# A nanobody against a glutaredoxin domain-containing protein

The starting design is a nanobody (VHH) that sits on its target, a glutaredoxin domain-containing protein, using its three CDR loops and a patch of framework. All structures and outcomes here are computed, and none has been confirmed by experiment.

Target sequence: MNYVKVKVYATTTCPYCTMIADWLTDKKVAFEKILVDQDQKAAIDMVRRTGQMGVPVTEIVLKDGKSEFIIGFNQPQLAYLLGV

Starting design: EVQLVESGGGQVETGGSLRLSCQASGSTSSIILTAWFRQRPGKEREFVATILSKTGSATYGSSVKGRFTISRDNAKSTVYLQMNSLKPEDTAVYYCYALMYLSGSWGQGTQVTVSS

Predicted structure:
Amino acid sequence: MNYVKVKVYATTTCPYCTMIADWLTDKKVAFEKILVDQDQKAAIDMVRRTGQMGVPVTEIVLKDGKSEFIIGFNQPQLAYLLGV
Amino acid sequence: EVQLVESGGGQVETGGSLRLSCQASGSTSSIILTAWFRQRPGKEREFVATILSKTGSATYGSSVKGRFTISRDNAKSTVYLQMNSLKPEDTAVYYCYALMYLSGSWGQGTQVTVSS
Repeated sequence: MNYVKVKVYATTTCPYCTMIADWLTDKKVAFEKILVDQDQKAAIDMVRRTGQMGVPVTEIVLKDGKSEFIIGFNQPQLAYLLGV
Repeated sequence: EVQLVESGGGQVETGGSLRLSCQASGSTSSIILTAWFRQRPGKEREFVATILSKTGSATYGSSVKGRFTISRDNAKSTVYLQMNSLKPEDTAVYYCYALMYLSGSWGQGTQVTVSS
């Protein structure tokens, strides 16, 4: 595994966020859900780091300290980066 | 898809006030939050203020807290930035940004110039 942390930037009502969370749980990948409609500082941080991405965004923090950002539920890219 | 148009910029003397508007069009009910950023000469774009569409809850950058007020009018799909006690350091291009599902949109920016 080349990653150390998984964060999912989401909202309380986001259907795509449920799909990502269920998939990560099924693959036994631990993650932190960050609700940008409740945590405005997290929303601002996401915008600064991604430019123009909306939600959901999955951030995969790699062992070298760099992050990959995946918009939406892109299973092939998530599986590749997470080694599942 | 959402388009944003900023207006209300201009030139003002130190201590003056301006009110910026960010009018949204298109799928405006999909906007989760709206934010103001600014880019000062020679600097990177920095956060100014944000407001949640549903609750109206607002957060401010430390350099503008107490001087700027963000507000919204959902019926007009418009977000405002009231800028008071302006300083030369507030000179920048001001951009609005809308966060949505699977996307985000930036406006084209409006220039604010604060003269001594």

Residues are numbered sequentially along each chain, without an antibody numbering scheme. In the binder's CDR3, M100 and L102 form backbone-to-backbone hydrogen bonds with target V55, and G104 does the same with target Q52. Framework residues F37, F47 and W106 between them cover target I44 and V47, a hydrophobic patch on a helix, while CDR2 gathers around target Q40. Each trial edits the working design, the best so far, and is compared with it.

1. What consequence does L33→V have for binding to the target? Binding is predicted to become weaker. In CDR1, L33 only grazes target V36 and A43, yet the shorter, branched valine leaves the binder without a reliable placement. Such light contacts do not explain the loss.

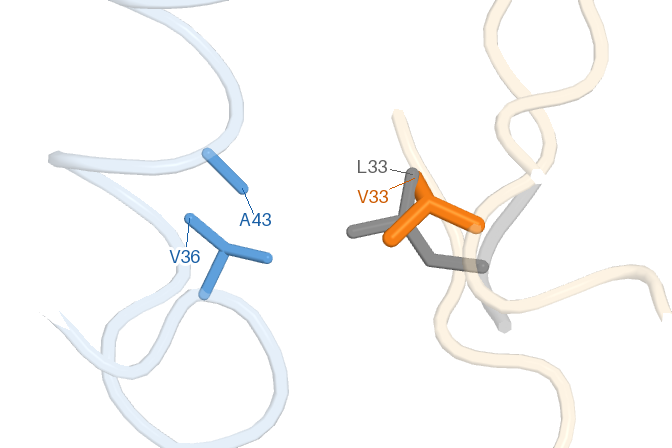
L33→V near target V36 and A43, with the old side chain gray, the new one orange and target residues blue. Throughout, dashed lines are the polar contacts of just the one model drawn; the text goes by what most predictions agree on, which may be fewer bonds.

2. Is binding worse or better with L52→Y? Worse, by prediction. L52 in CDR2 rests against target D37 and Q40, and the variant cannot be positioned with confidence. A rigid tyrosine ring may be too large for the space that leucine fills.

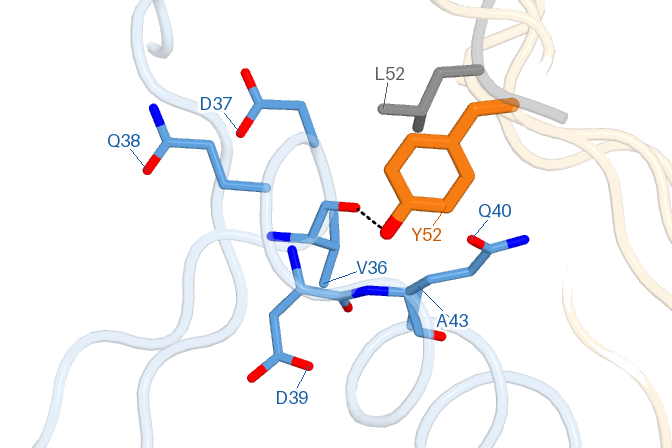
L52→Y beside target D37, Q38 and Q40.

3. Does Y101→N/S103→T make the association less stable? Yes, it is expected to become less stable. In CDR3, Y101 hydrogen-bonds to target T11 and T13 and lies against C14 and V55, whereas binder S103 makes little contact. The new arrangement is uncertain. Asparagine lacks tyrosine's reach and ring, a plausible cause, though neither edit is tested alone.

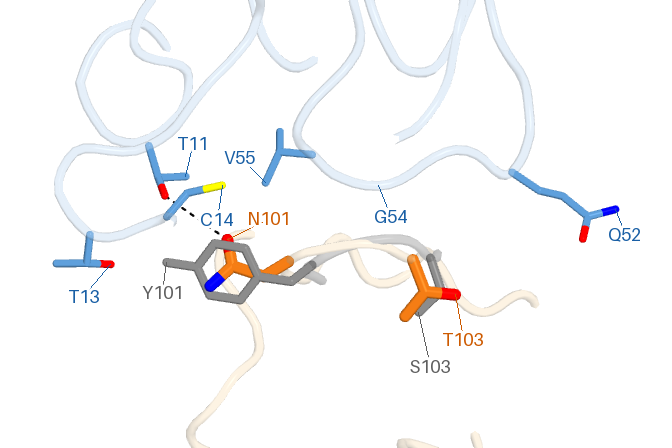
Y101→N/S103→T with target T11, T13, C14, Q52, G54 and V55.

4. Is the interaction likely to be reinforced by L99→I/Y101→R? No, the prediction is that it is undermined, and no clear binding mode emerges. Beforehand, L99 in CDR3 leans on target G54. Isoleucine branches closer to the backbone, and arginine puts a flexible, charged chain where a ring meets target C14 and V55. Either could spoil the fit.

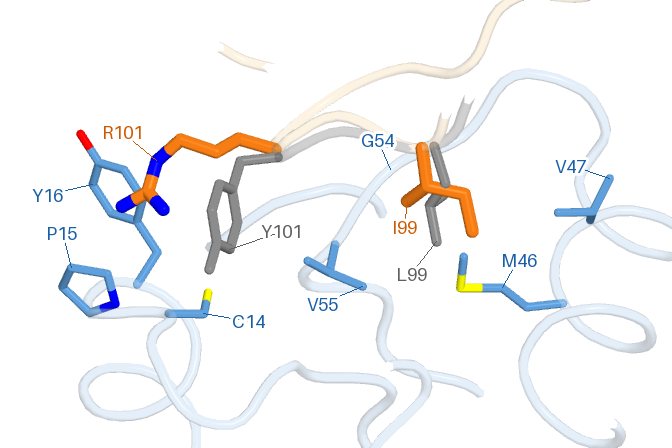
L99→I/Y101→R with target C14, Y16, V47, G54 and V55.

5. Does L99→V/Y101→Q/S103→F push affinity up or down? Computed affinity goes down. Valine shortens the side chain facing target G54, glutamine removes the ring beside target C14, and phenylalanine adds bulk at a lightly engaged position. The new contacts are unresolved. All three variants lacking Y101 fare worse, which suggests that it matters, although each carries other edits.

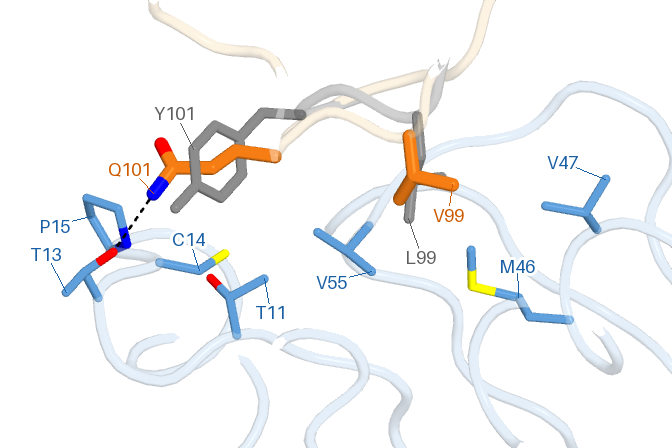
Y101→Q and L99→V with target T11, T13, C14, V47 and V55.

6. Does T59→A/L102→M improve complementarity at the interface? No, modelled binding worsens. T59 in CDR2 touches target Q40 and L102 in CDR3 touches target Y16, but the variant has no dependable fit. Alanine offers less surface and methionine is more flexible than leucine, so packing may suffer at either site.

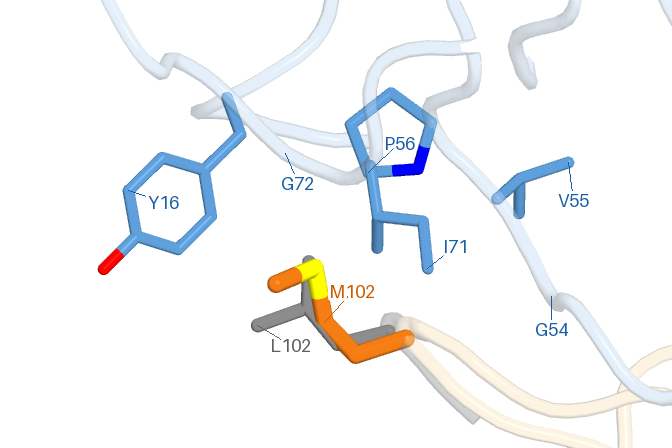
L102→M near target Y16, V55 and P56.

7. What does Y97→D do to binding? It weakens it in the prediction. Y97 in CDR3 covers target V47 and hydrogen-bonds to the backbone of target M53. With aspartate, the binder's position is in doubt. A short, charged side chain probably cannot reach that backbone and is a poor neighbor for valine.

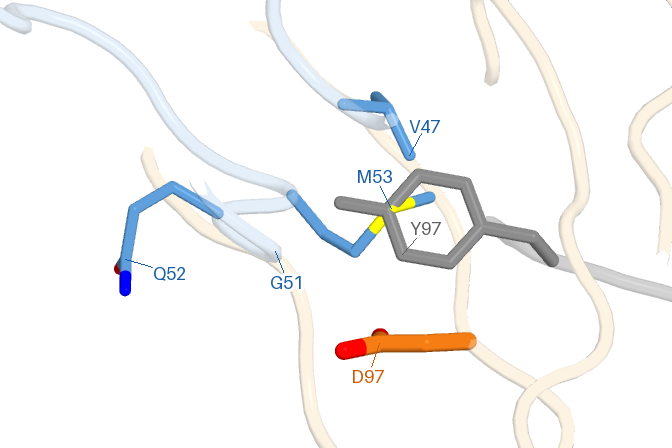
Y97→D with target V47, G51, Q52 and M53.

8. Is binding worse or better with I32→L? It is computed to be worse. I32 in CDR1 sits against target T11, and the leucine variant yields no trustworthy complex. The two side chains match in size and are both hydrophobic, so the position of the branch may be what counts.

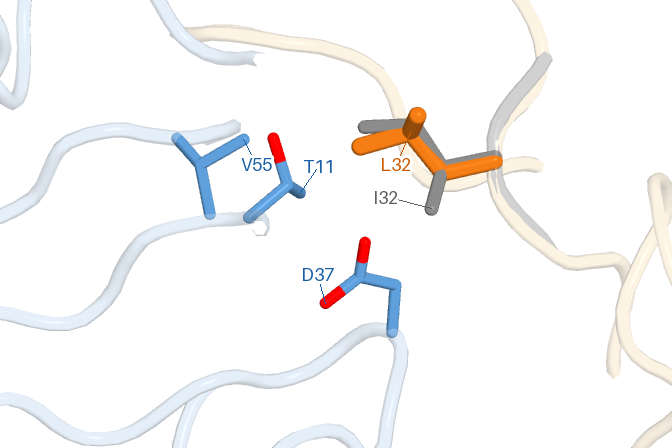
I32→L laid onto the earlier design's pose, with target T11, D37 and V55.

9. Does L52→P/G104→F make the complex less stable? Yes, predicted stability falls, and the binder finds no settled position. Proline constrains the CDR2 backbone where leucine meets target D37 and Q40. Phenylalanine adds a large ring where glycine pairs its backbone with target Q52. Either edit could distort a close approach.

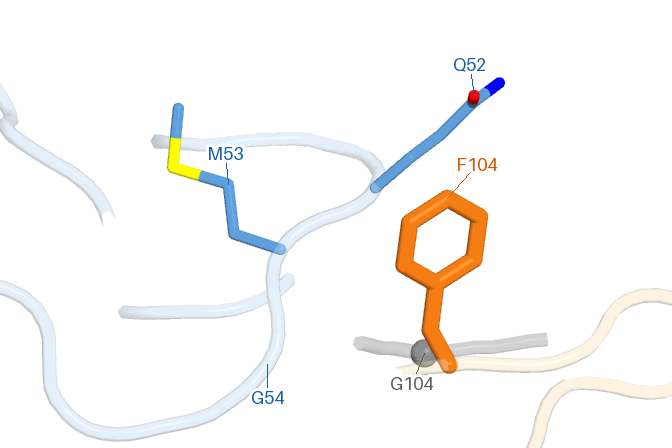
G104→F beside target Q52, M53 and G54.

10. Is L102→G likely to reinforce the interaction? No, it is expected to undermine it. L102 both contacts target Y16 and bonds through its backbone to target V55. The variant's geometry is unclear, but glycine has nothing to offer the tyrosine ring, and its flexibility may also loosen the backbone pairing.

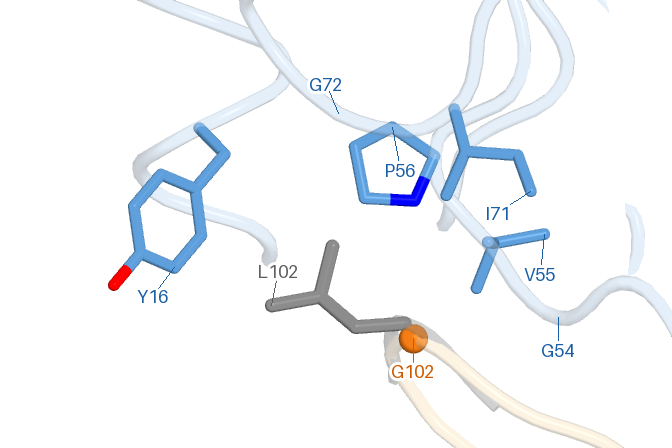
L102→G near target Y16, G54, V55 and P56.

11. Does Y97→M/G104→Y move affinity up or down? Down, as modelled, with no convincing placement. Methionine cannot reproduce tyrosine's hydrogen bond to target M53, and a ring at binder position 104 may crowd the pairing with target Q52. The two effects cannot be separated.

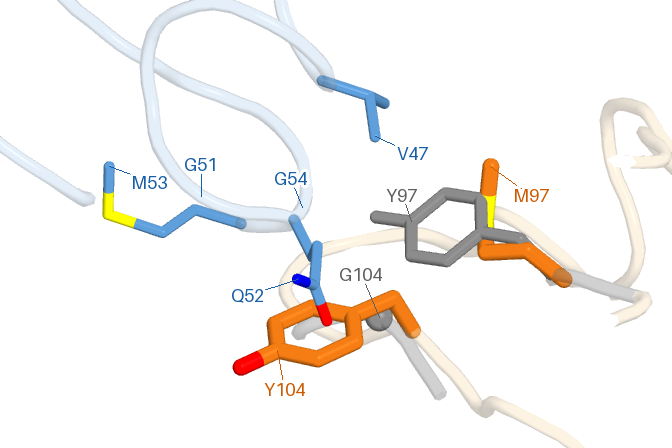
G104→Y and Y97→M with target V47, Q52 and M53.

12. Does T59→W improve the fit to the target? Yes, predicted binding improves. Threonine reaches only target Q40, while tryptophan spreads across Q40, K41 and I44. Its broad ring probably covers more of the helix and extends the hydrophobic contact made by the framework. T59→W joins the working design.

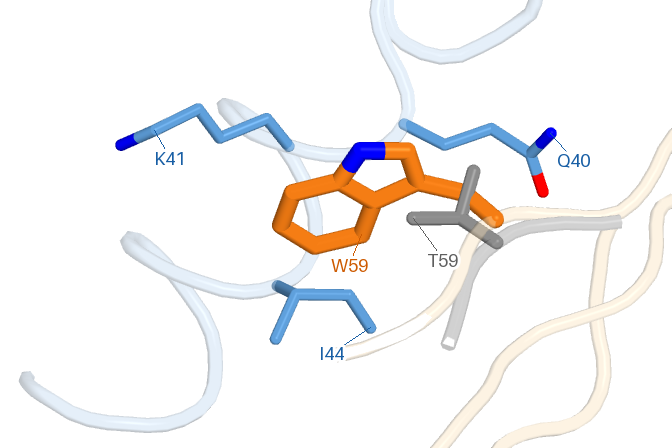
T59→W with target Q40, K41 and I44.

13. What consequence does I51→T/Y97→H/S103→G have for binding? Binding is predicted to become far weaker, and the complex is poorly defined. Binder I51 in CDR2 and S103 in CDR3 only brush the target, so suspicion falls on histidine, which may be too short to replace Y97 against target V47 and M53. That fits the earlier replacements of Y97, but the other edits may contribute.

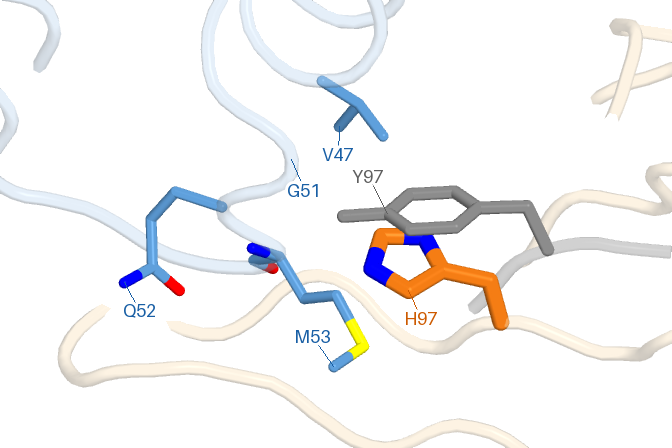
Y97→H with target V47, G51, Q52 and M53.

14. Is binding worse or better with T50→S/M100→G/S103→R? Better, by prediction. In CDR2, T50 lies against target Q40 and I44, whereas S50 hydrogen-bonds to Q40. G100 keeps the backbone bond to target V55, and R103 rests on target Q52, which serine hardly reaches. Elsewhere, binder I32 and L33 gain contacts with target D37 and Q40 respectively, and target G54 loses its contact with binder L99 but gains a backbone bond to L102. The smaller side chains may let the loops settle closer, though no edit can be credited alone. All three are carried forward.

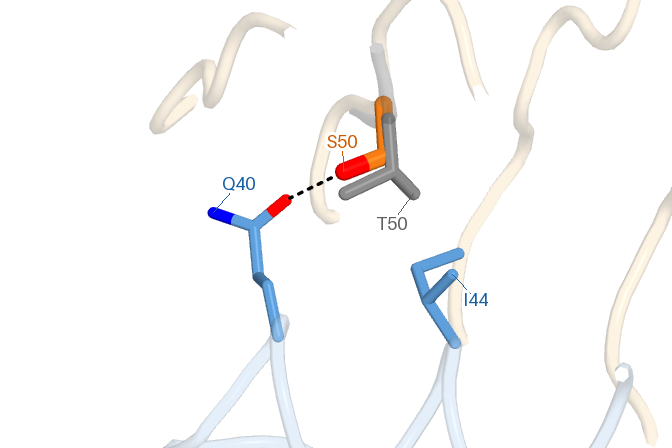
T50→S beside target Q40 and I44.

15. Does S57→G make the association less stable? No, computed stability is about the same. This CDR2 position hydrogen-bonds to target Q40 through its backbone, and glycine keeps that bond, so the serine side chain seems to add little. The working design retains S57.

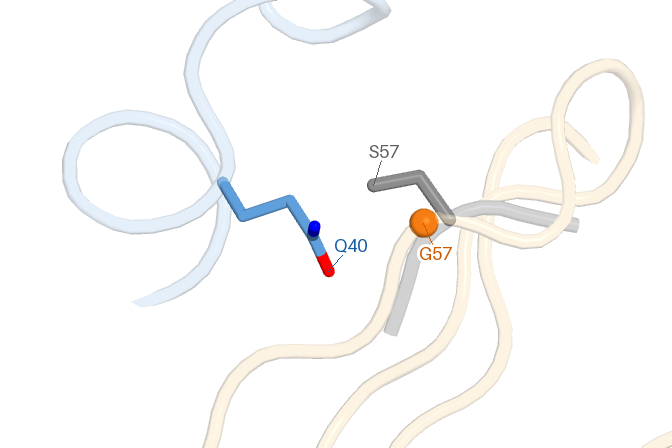
S57→G beside target Q40.

16. Is the interaction likely to be reinforced by I51→T/L102→W? Yes, the prediction is that it is reinforced. W102 keeps the backbone bonds to target G54 and V55 and adds packing against target Y16, P56 and G72. Binder position 51 only skims target Q40 before and after. Binder I32 also gains target V36 and V55, and L52 gains target Q38, while Y97 loses its bond to target M53. A broad ring suits tyrosine and proline neighbors, making tryptophan the likelier contributor, but it is not tested alone. Both edits are kept.

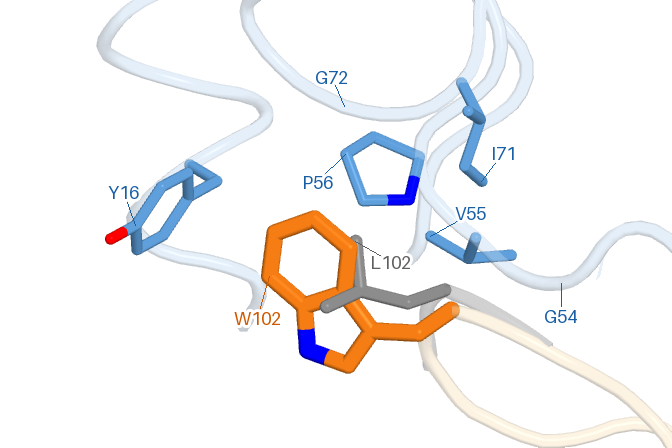
L102→W with target Y16, G54, V55, P56 and G72.

17. Does S57→D/G100→A push affinity up or down? Modelled affinity goes down. Both positions keep their backbone bonds, to target Q40 and V55 respectively. Binder L99 regains target G54, but L52 loses target Q38 and Y97 loses target Q52. The added methyl may shift CDR3, or the new charge may disturb CDR2, and the contacts do not settle which. Neither edit is kept.

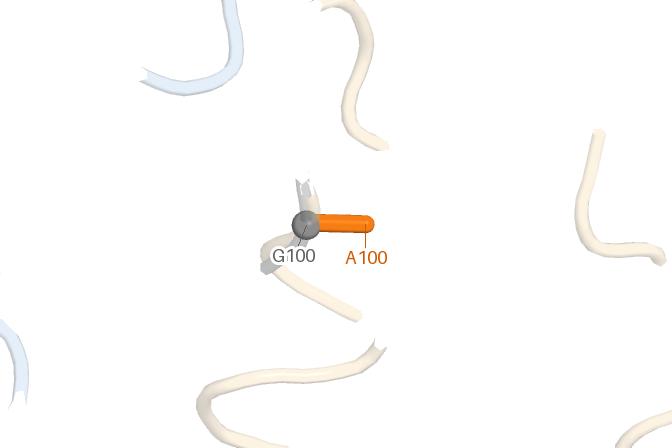
G100→A, with no target residue close enough to be drawn.

The best design overall comes from trial 16 and carries T50→S/I51→T/T59→W/M100→G/L102→W/S103→R. It is predicted to bind far better than the starting design, and its interface is modelled with confidence.

Final design: EVQLVESGGGQVETGGSLRLSCQASGSTSSIILTAWFRQRPGKEREFVASTLSKTGSAWYGSSVKGRFTISRDNAKSTVYLQMNSLKPEDTAVYYCYALGYWRGSWGQGTQVTVSS

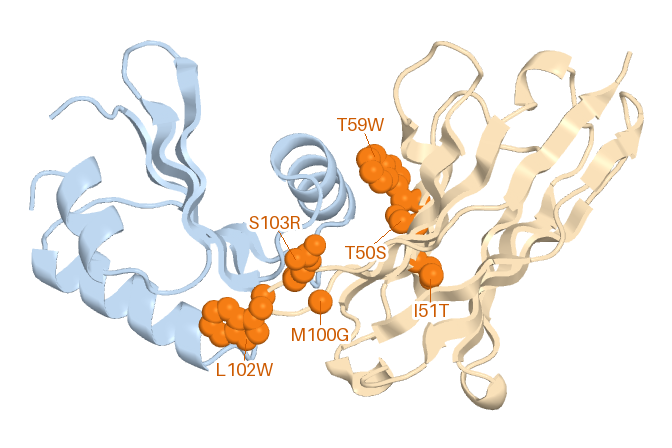
The final complex, with the target pale blue, the binder pale orange and side chains that differ from the start as orange spheres.

For this target, the predictions favor a CDR3 whose backbone pairs with target Q52, G54 and V55 through binder positions 100, 102 and 104. Glycine at 100 and 104, tryptophan at 102 and arginine at 103 suit this arrangement, though the evidence for each comes from combined edits. Tyrosines flank it, with Y97 against target V47 and Y101 against target T11 and C14.

On the target helix, the predictions favor aromatic cover for I44 and V47, supplied by binder F37, F47, W106 and W59, the last being the only gain traced to a single edit. Target Q40 takes hydrogen bonds from the small polar side chain at binder position 50 and from the backbone at 57. Aliphatic I32, L33 and L52 complete the binder's contact with this region.

The edits to avoid, by these predictions, are replacing either CDR3 tyrosine, stripping the side chain from 102, putting a ring at 104, and reshaping 32, 33 or 52. At 32 and 33, even a conservative swap lowers computed binding.